A tryptophan is the only aromatic residue in this site on the anti-sigma-factor antagonist from Thioalkalivibrio sulfidiphilus, a largely helical surface of aliphatic side chains interspersed with polar ones. The binder was a nanobody, numbered here sequentially rather than by an antibody scheme. All structures and outcomes were computed predictions, and none was confirmed by experiment.

Target: MSQDAGFESEGDTLRLHGGLDLATVAGLWSSSQRLFESTQPPARVDVSAVDRVDSAGVALLVQWVGMARARGVALRVEGMSPAMGDLIALADLEPLLPVVDDQTARQRENP

Starting nanobody: QVQLVESGGGLVQPGRSLRLSCAASGYTFYLLFIAWYRQAPGKQRELVASILRKTLAEYADSVKGRFTISRDNGKNTVYLQMNSLKPEDTAVYYCNVLFSDYWGQGTQVTVSS

Modelled complex:
């Protein structure tokens, strides 16, 4: 039986599932360090399959964004739940972890 | 590496206040999420309060309305203001940063007549 909390790598995308909270972030952090320390860290994190989130989980996302940025990669977080977006807004983290979707991309010319 | 120094504990009478400090050195990124815990004799360590970045605070039900967690602007120091202290608040108080197994040394708070 696989762990319900975890992630899978697919190309440049890290797909999370299960809980993203105080109970799980230490394991997720430990497991993900190699990916974010590599020469090609993930460019995307998909959180659409995350079913529980708290402020510790949001802190992990910010940590990953910072690690990617240190390597010149603008990590995008996709599939955010309303609860996750609320935590980000309440913590004033939009500058560090922008809540974006396809709407922002559609306002620009070809990338 | 992050080093944590708790301070501000002491012996006080019920109804009084104390202010605990958690001074950390190291990466400010590790200080994004900081929490206070406490452990009374014979009990498990329990979460008391947490702060994400500057302002997003969460509290255990037993301390809501009496305790306030806060952070200095731009400093690596987090505070726990403890008002209306009760004997059941007696414990060793620890602060912890996210993504580390390291615990601070703790500071003793004793509330008794």

The first design made Leu32→Ile in the nanobody's CDR1, where leucine lay against the target's Ala59 and Val62. It ranked higher and became the running best. Isoleucine kept both contacts and added target Leu93, so its branching probably suited this hydrophobic patch.

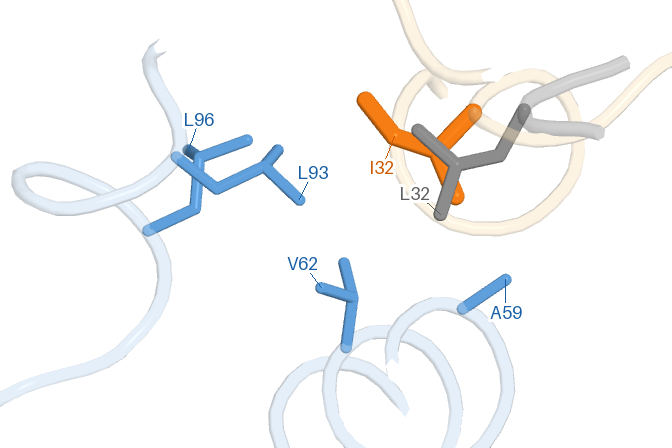
Leu32→Ile near Ala59, Val62 and Leu93, with the old side chain gray, the new one orange and target residues blue. Only one of the repeated predictions is pictured each time, with dashes for its possible hydrogen bonds; the text follows the consensus of the predictions, so the two can differ.

Next, Ile32→Tyr was paired with Leu98→Arg in CDR3, where leucine touched target Val25 and Ala56. Predicted affinity fell sharply, and both were dropped. No reliable pose emerged. A bulky ring or a long cation could each have disrupted the nonpolar packing, but their effects could not be separated.

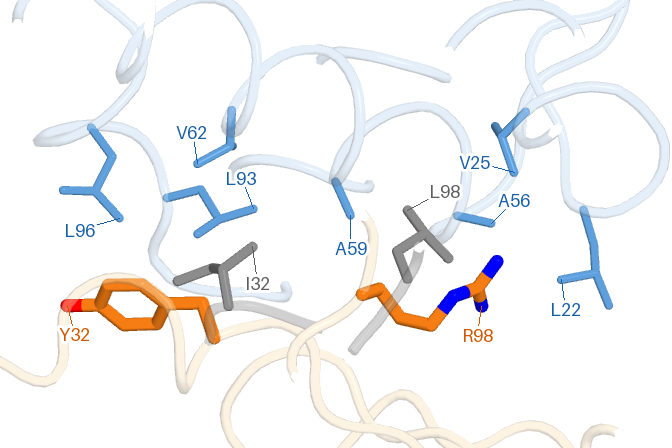
Ile32→Tyr and Leu98→Arg, with target Val25, Ala56, Ala59, Val62 and Leu93.

Phe29→Asp in CDR1 came together with Leu52→Val in CDR2. The phenylalanine had rested on target Gln63, Gly66 and Met67, and the leucine on Ser55, Ala59, Ala91 and Leu93. This design was far superior by the score, and both mutations were kept. Asp29 made no lasting contact and Val52 touched only target Ser55, but the nanobody shifted, bringing its Phe33 onto Val62 and Leu93 and its framework Leu47 onto Leu22. The gain may have come from this new seating.

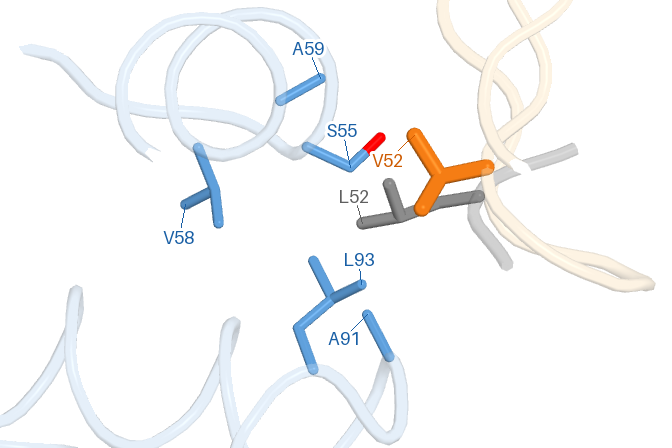
Leu52→Val, with target Ser55, Ala59, Ala91 and Leu93.

Val52→Leu then reversed one of those mutations, replacing the valine beside target Ser55. The design ranked lower, so valine stayed. Leucine regained target Ala91 and Leu93, yet the extra contact did not help. Valine thus contributed in its own right, perhaps by letting CDR2 settle more comfortably.

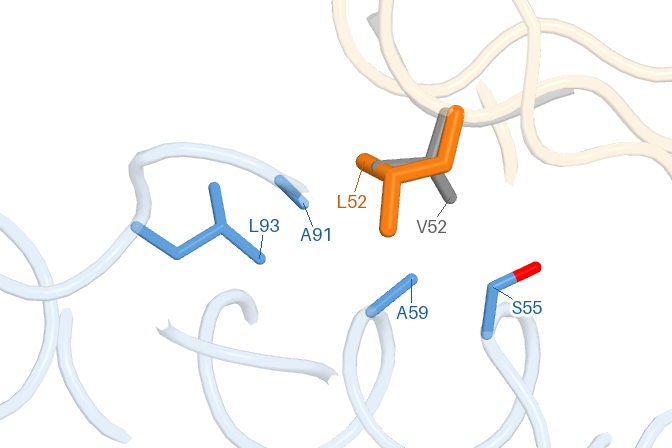
Val52→Leu, with target Ser55, Ala91 and Leu93.

Leu98→Asp replaced a CDR3 side chain that now only grazed target Ala59. It was predicted to boost binding and joined the running best. Asp98 formed a backbone hydrogen bond with target Gln63, while the nanobody's Ile32 gained Leu93 and its Phe33 traded Val62 and Leu93 for Ala56. A polar residue plausibly suited a position with so little left to bury.

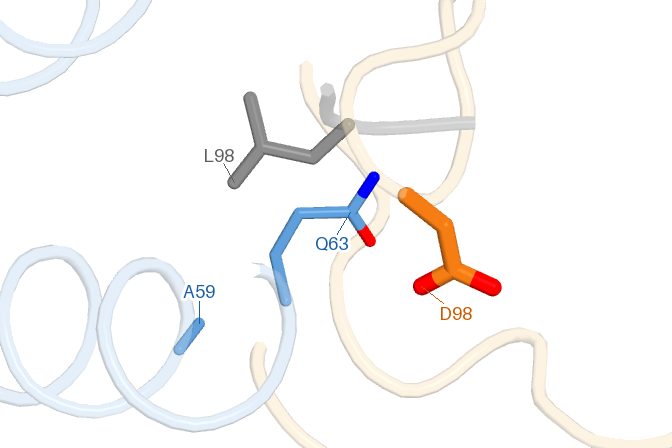
Leu98→Asp, with target Ala59 and Gln63.

The following design combined Leu56→Ile with Asp98→Phe. In CDR2, Leu56 had packed against target Ser55, Leu90 and Ala91 and made a backbone hydrogen bond with Ser55; Asp98 had its bond to Gln63. Predicted affinity dropped steeply, and neither was retained. Ile56 kept only Leu90 and Ala91, while Phe98 lay on Ala56 and Ala59. Both backbone bonds disappeared, as did a hydrogen bond from the nanobody's Asp101 to target Gln33, so either mutation could have been responsible.

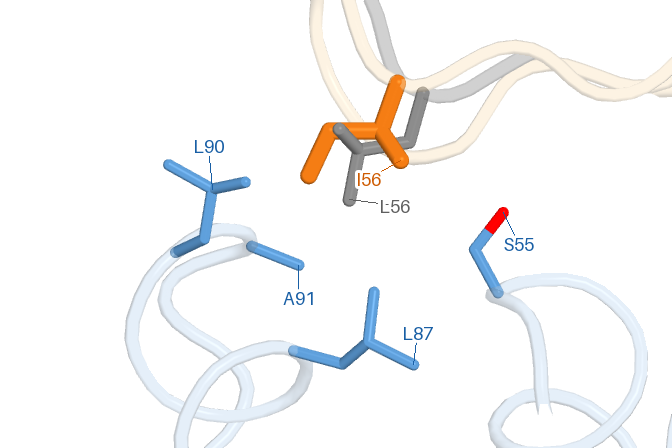
Leu56→Ile, with target Ser55, Leu90 and Ala91.

Val52→Lys put a long, charged side chain where valine met target Ser55. The result was far inferior by the score and was discarded. With no dependable pose there were no contacts to read, though poor tolerance of length here would also fit the leucine result.

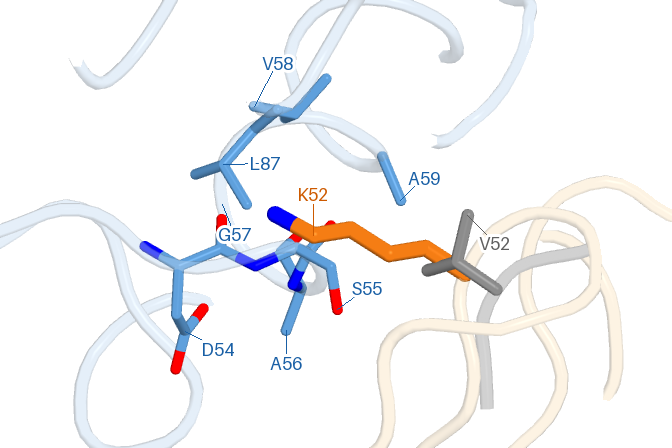
Val52→Lys laid onto the earlier design's pose, with target Asp54, Ser55, Val58 and Ala59.

Arg53→Lys altered a CDR2 residue that hydrogen-bonded to the backbone of target Ala91 and Asp92 and leaned on Ala91. The ranking hardly moved, and arginine remained. Lysine kept the backbone bond to Asp92, added a salt bridge with it and touched Leu93, but lost Ala91, apparently an even exchange.

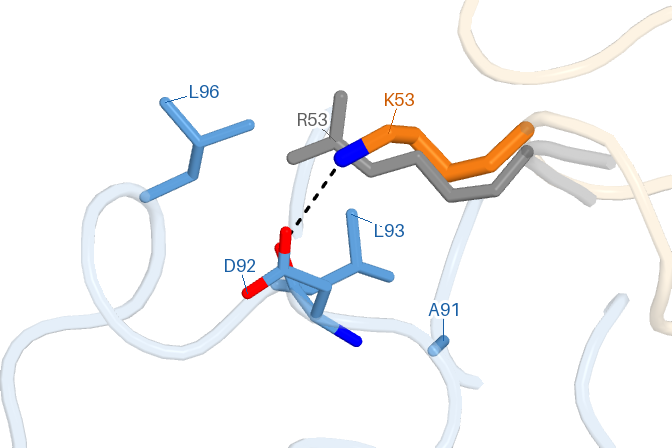
Arg53→Lys, with target Ala91, Asp92 and Leu93.

Asp98→Asn removed the charge from the residue bonded to target Gln63. Predicted affinity held level, leaving the running best unchanged. Asparagine made the same backbone bond, suggesting that the charge was dispensable.

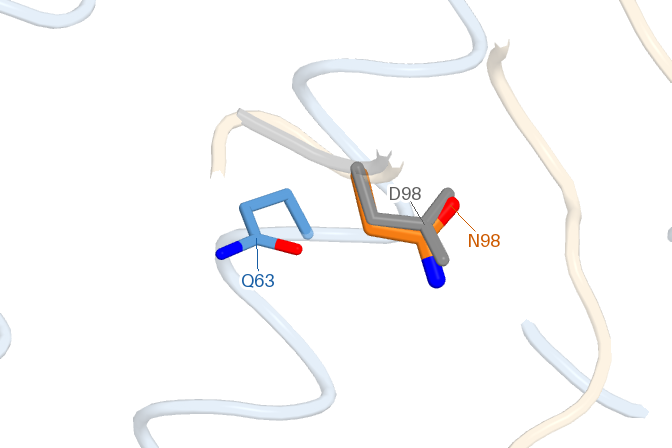
Asp98→Asn beside target Gln63.

Asp98→Gln tried a longer amide at that same Gln63 contact. It ranked about equally and was not adopted. The bond again survived, as might be expected of an interaction through the backbone.

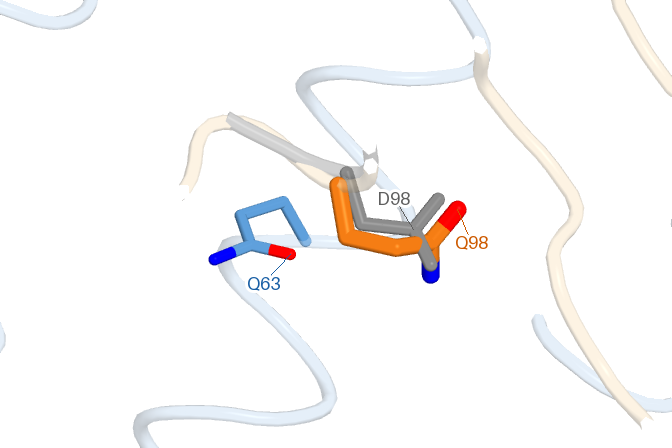
Asp98→Gln beside target Gln63.

Leu56→Gln introduced a polar group where leucine met target Ser55, Leu90 and Ala91. Predicted binding was essentially unchanged, and leucine stayed. Glutamine preserved the backbone bond to Ser55 and the packing on Leu90 and Ala91, so a strictly hydrophobic residue seemed unnecessary.

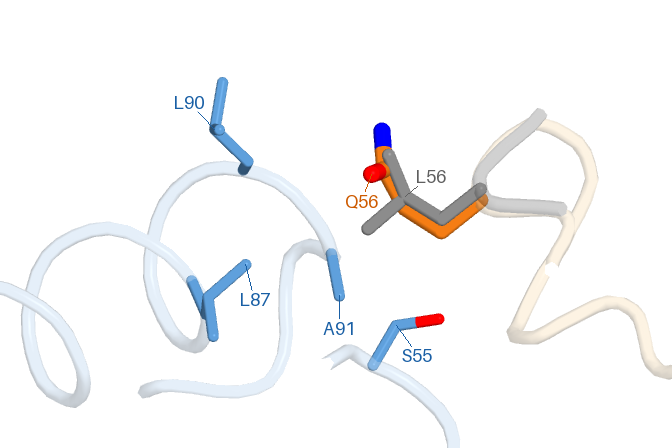
Leu56→Gln, with target Ser55, Leu90 and Ala91.

Glu58→Gln was then combined with Asp98→Gln at the Gln63 contact. Glu58, in CDR2, had packed on target Leu22, Asp54 and Ser55, hydrogen-bonding to both the side chain and backbone of Ser55 despite the nearby negative charge of Asp54. The pair was predicted to diminish binding and was set aside. Gln98 kept its bond, whereas Gln58 lost the Ser55 backbone bond and its packing on that serine. Since Asp98→Gln alone had been neutral, position 58 was the likelier cause. The carboxylate's hold on Ser55 apparently outweighed any repulsion.

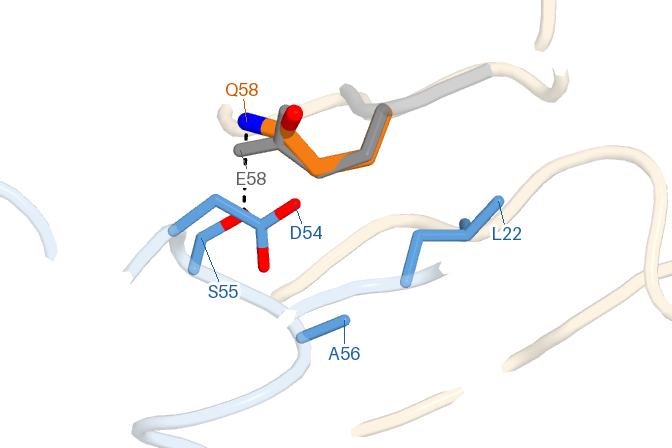
Glu58→Gln, with target Leu22, Asp54 and Ser55.

Phe99→Tyr added a hydroxyl to the CDR3 ring that lay among target Val25, Trp29, Ala59, Leu60 and Gln63. The two designs ranked about the same, and phenylalanine was retained. Tyrosine still reached Trp29, Leu60 and Gln63, which seemed sufficient, although the bond from the nanobody's Asp101 to Gln33 was lost.

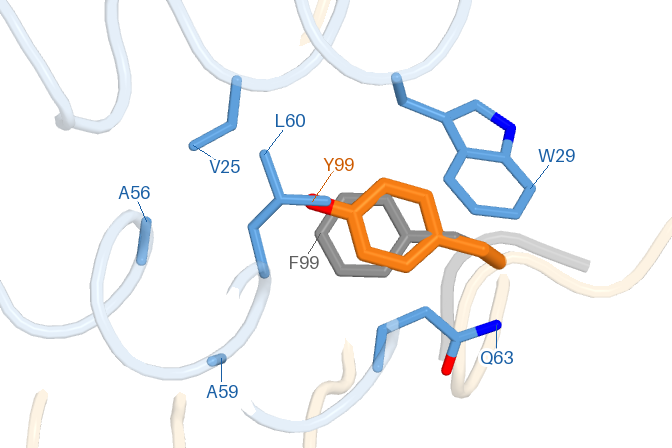
Phe99→Tyr, with target Val25, Trp29, Ala59, Leu60 and Gln63.

Arg53→Tyr placed a ring where arginine bonded to the backbone of target Ala91 and Asp92. Predicted affinity fell a long way, so arginine stayed. Tyrosine lay against Asp92 and Leu93 without either bond, and the nanobody's Asp101 let go of Gln33. The rigid ring may have fitted poorly against this target loop.

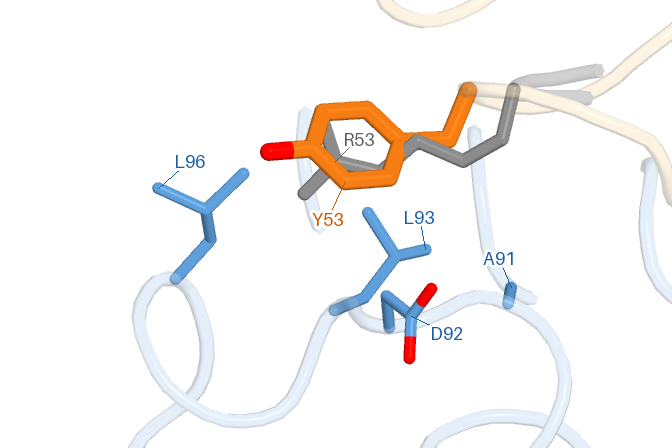
Arg53→Tyr, with target Ala91, Asp92 and Leu93.

Arg53→Thr exchanged that same arginine, with its bonds to Ala91 and Asp92, for a short side chain. It finished about level with the running best and was not carried forward. Threonine merely touched target Leu93. The hydrogen bonds therefore looked expendable, making bulk or shape the better explanation for tyrosine's result.

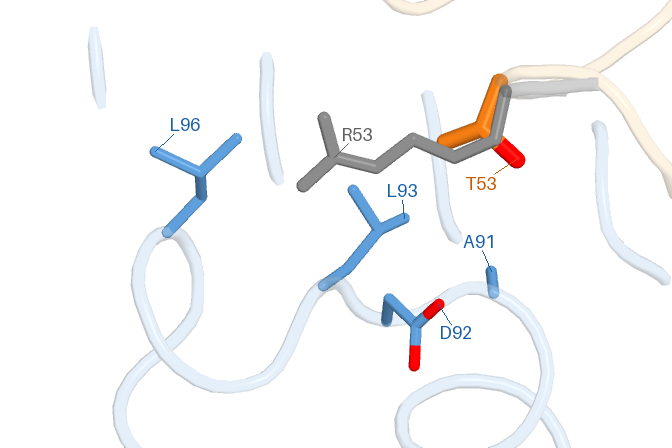
Arg53→Thr, with target Ala91, Asp92 and Leu93.

Phe99→Val shrank the residue spanning target Val25, Trp29, Ala59, Leu60 and Gln63. This design ranked far lower and was dropped. Valine reached only Trp29 and Gln63. Unlike tyrosine it lost Leu60, suggesting that a ring's size was needed to fill the space between these helices.

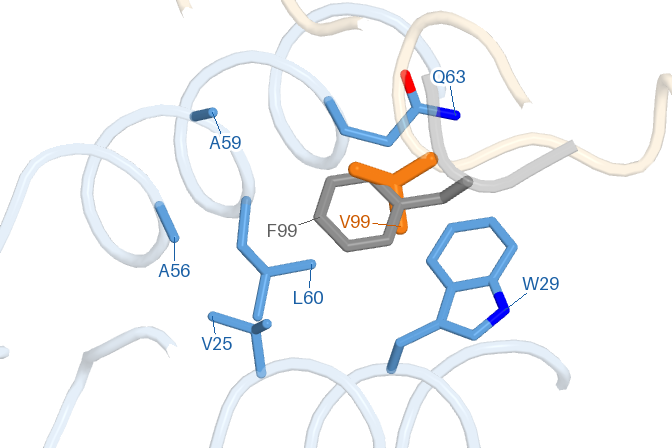
Phe99→Val, with target Val25, Trp29, Ala59, Leu60 and Gln63.

The best design overall carried Phe29→Asp, Leu32→Ile, Leu52→Val and Leu98→Asp. It ranked far above the starting nanobody, with a confidently predicted interface.

Final nanobody: QVQLVESGGGLVQPGRSLRLSCAASGYTDYLIFIAWYRQAPGKQRELVASIVRKTLAEYADSVKGRFTISRDNGKNTVYLQMNSLKPEDTAVYYCNVDFSDYWGQGTQVTVSS

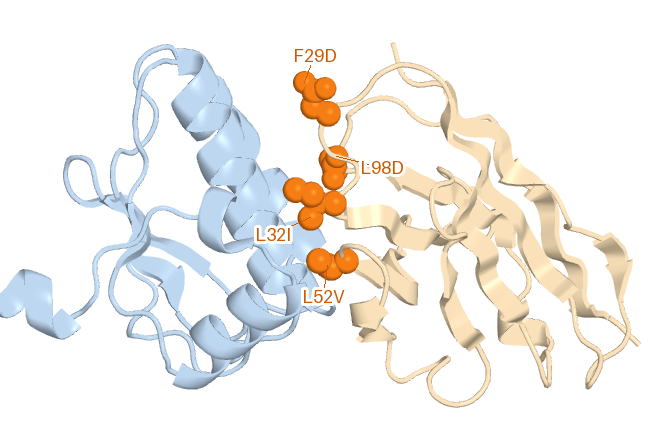
The final complex, with the target pale blue, the nanobody pale orange and side chains that differ from the start as orange spheres.

The predictions favored a binder anchored on both the target's Trp29 and its Ser55. Nanobody position 99 called for an aromatic ring, phenylalanine or tyrosine, against Trp29, Leu60 and Gln63. Around Ser55, the preferred residues were a compact valine at 52 and a hydrogen-bonding glutamate at 58, with leucine or glutamine at 56 reaching Leu90 and Ala91. Isoleucine at 32 covered target Leu93 and Leu96, alongside the nanobody's Phe33 on Ala56 and Ala59, which was never varied. Position 98 did well with aspartate, asparagine or glutamine, each supporting the backbone bond to Gln63, and position 53 accepted arginine, lysine or threonine.

The predictions argued against leucine or lysine at 52, tyrosine at 53, valine at 99 and probably neutralizing Glu58. Tyrosine at 32, isoleucine at 56 and arginine or phenylalanine at 98 appeared only in pairs that ranked far lower, so they remained suspect without being individually implicated.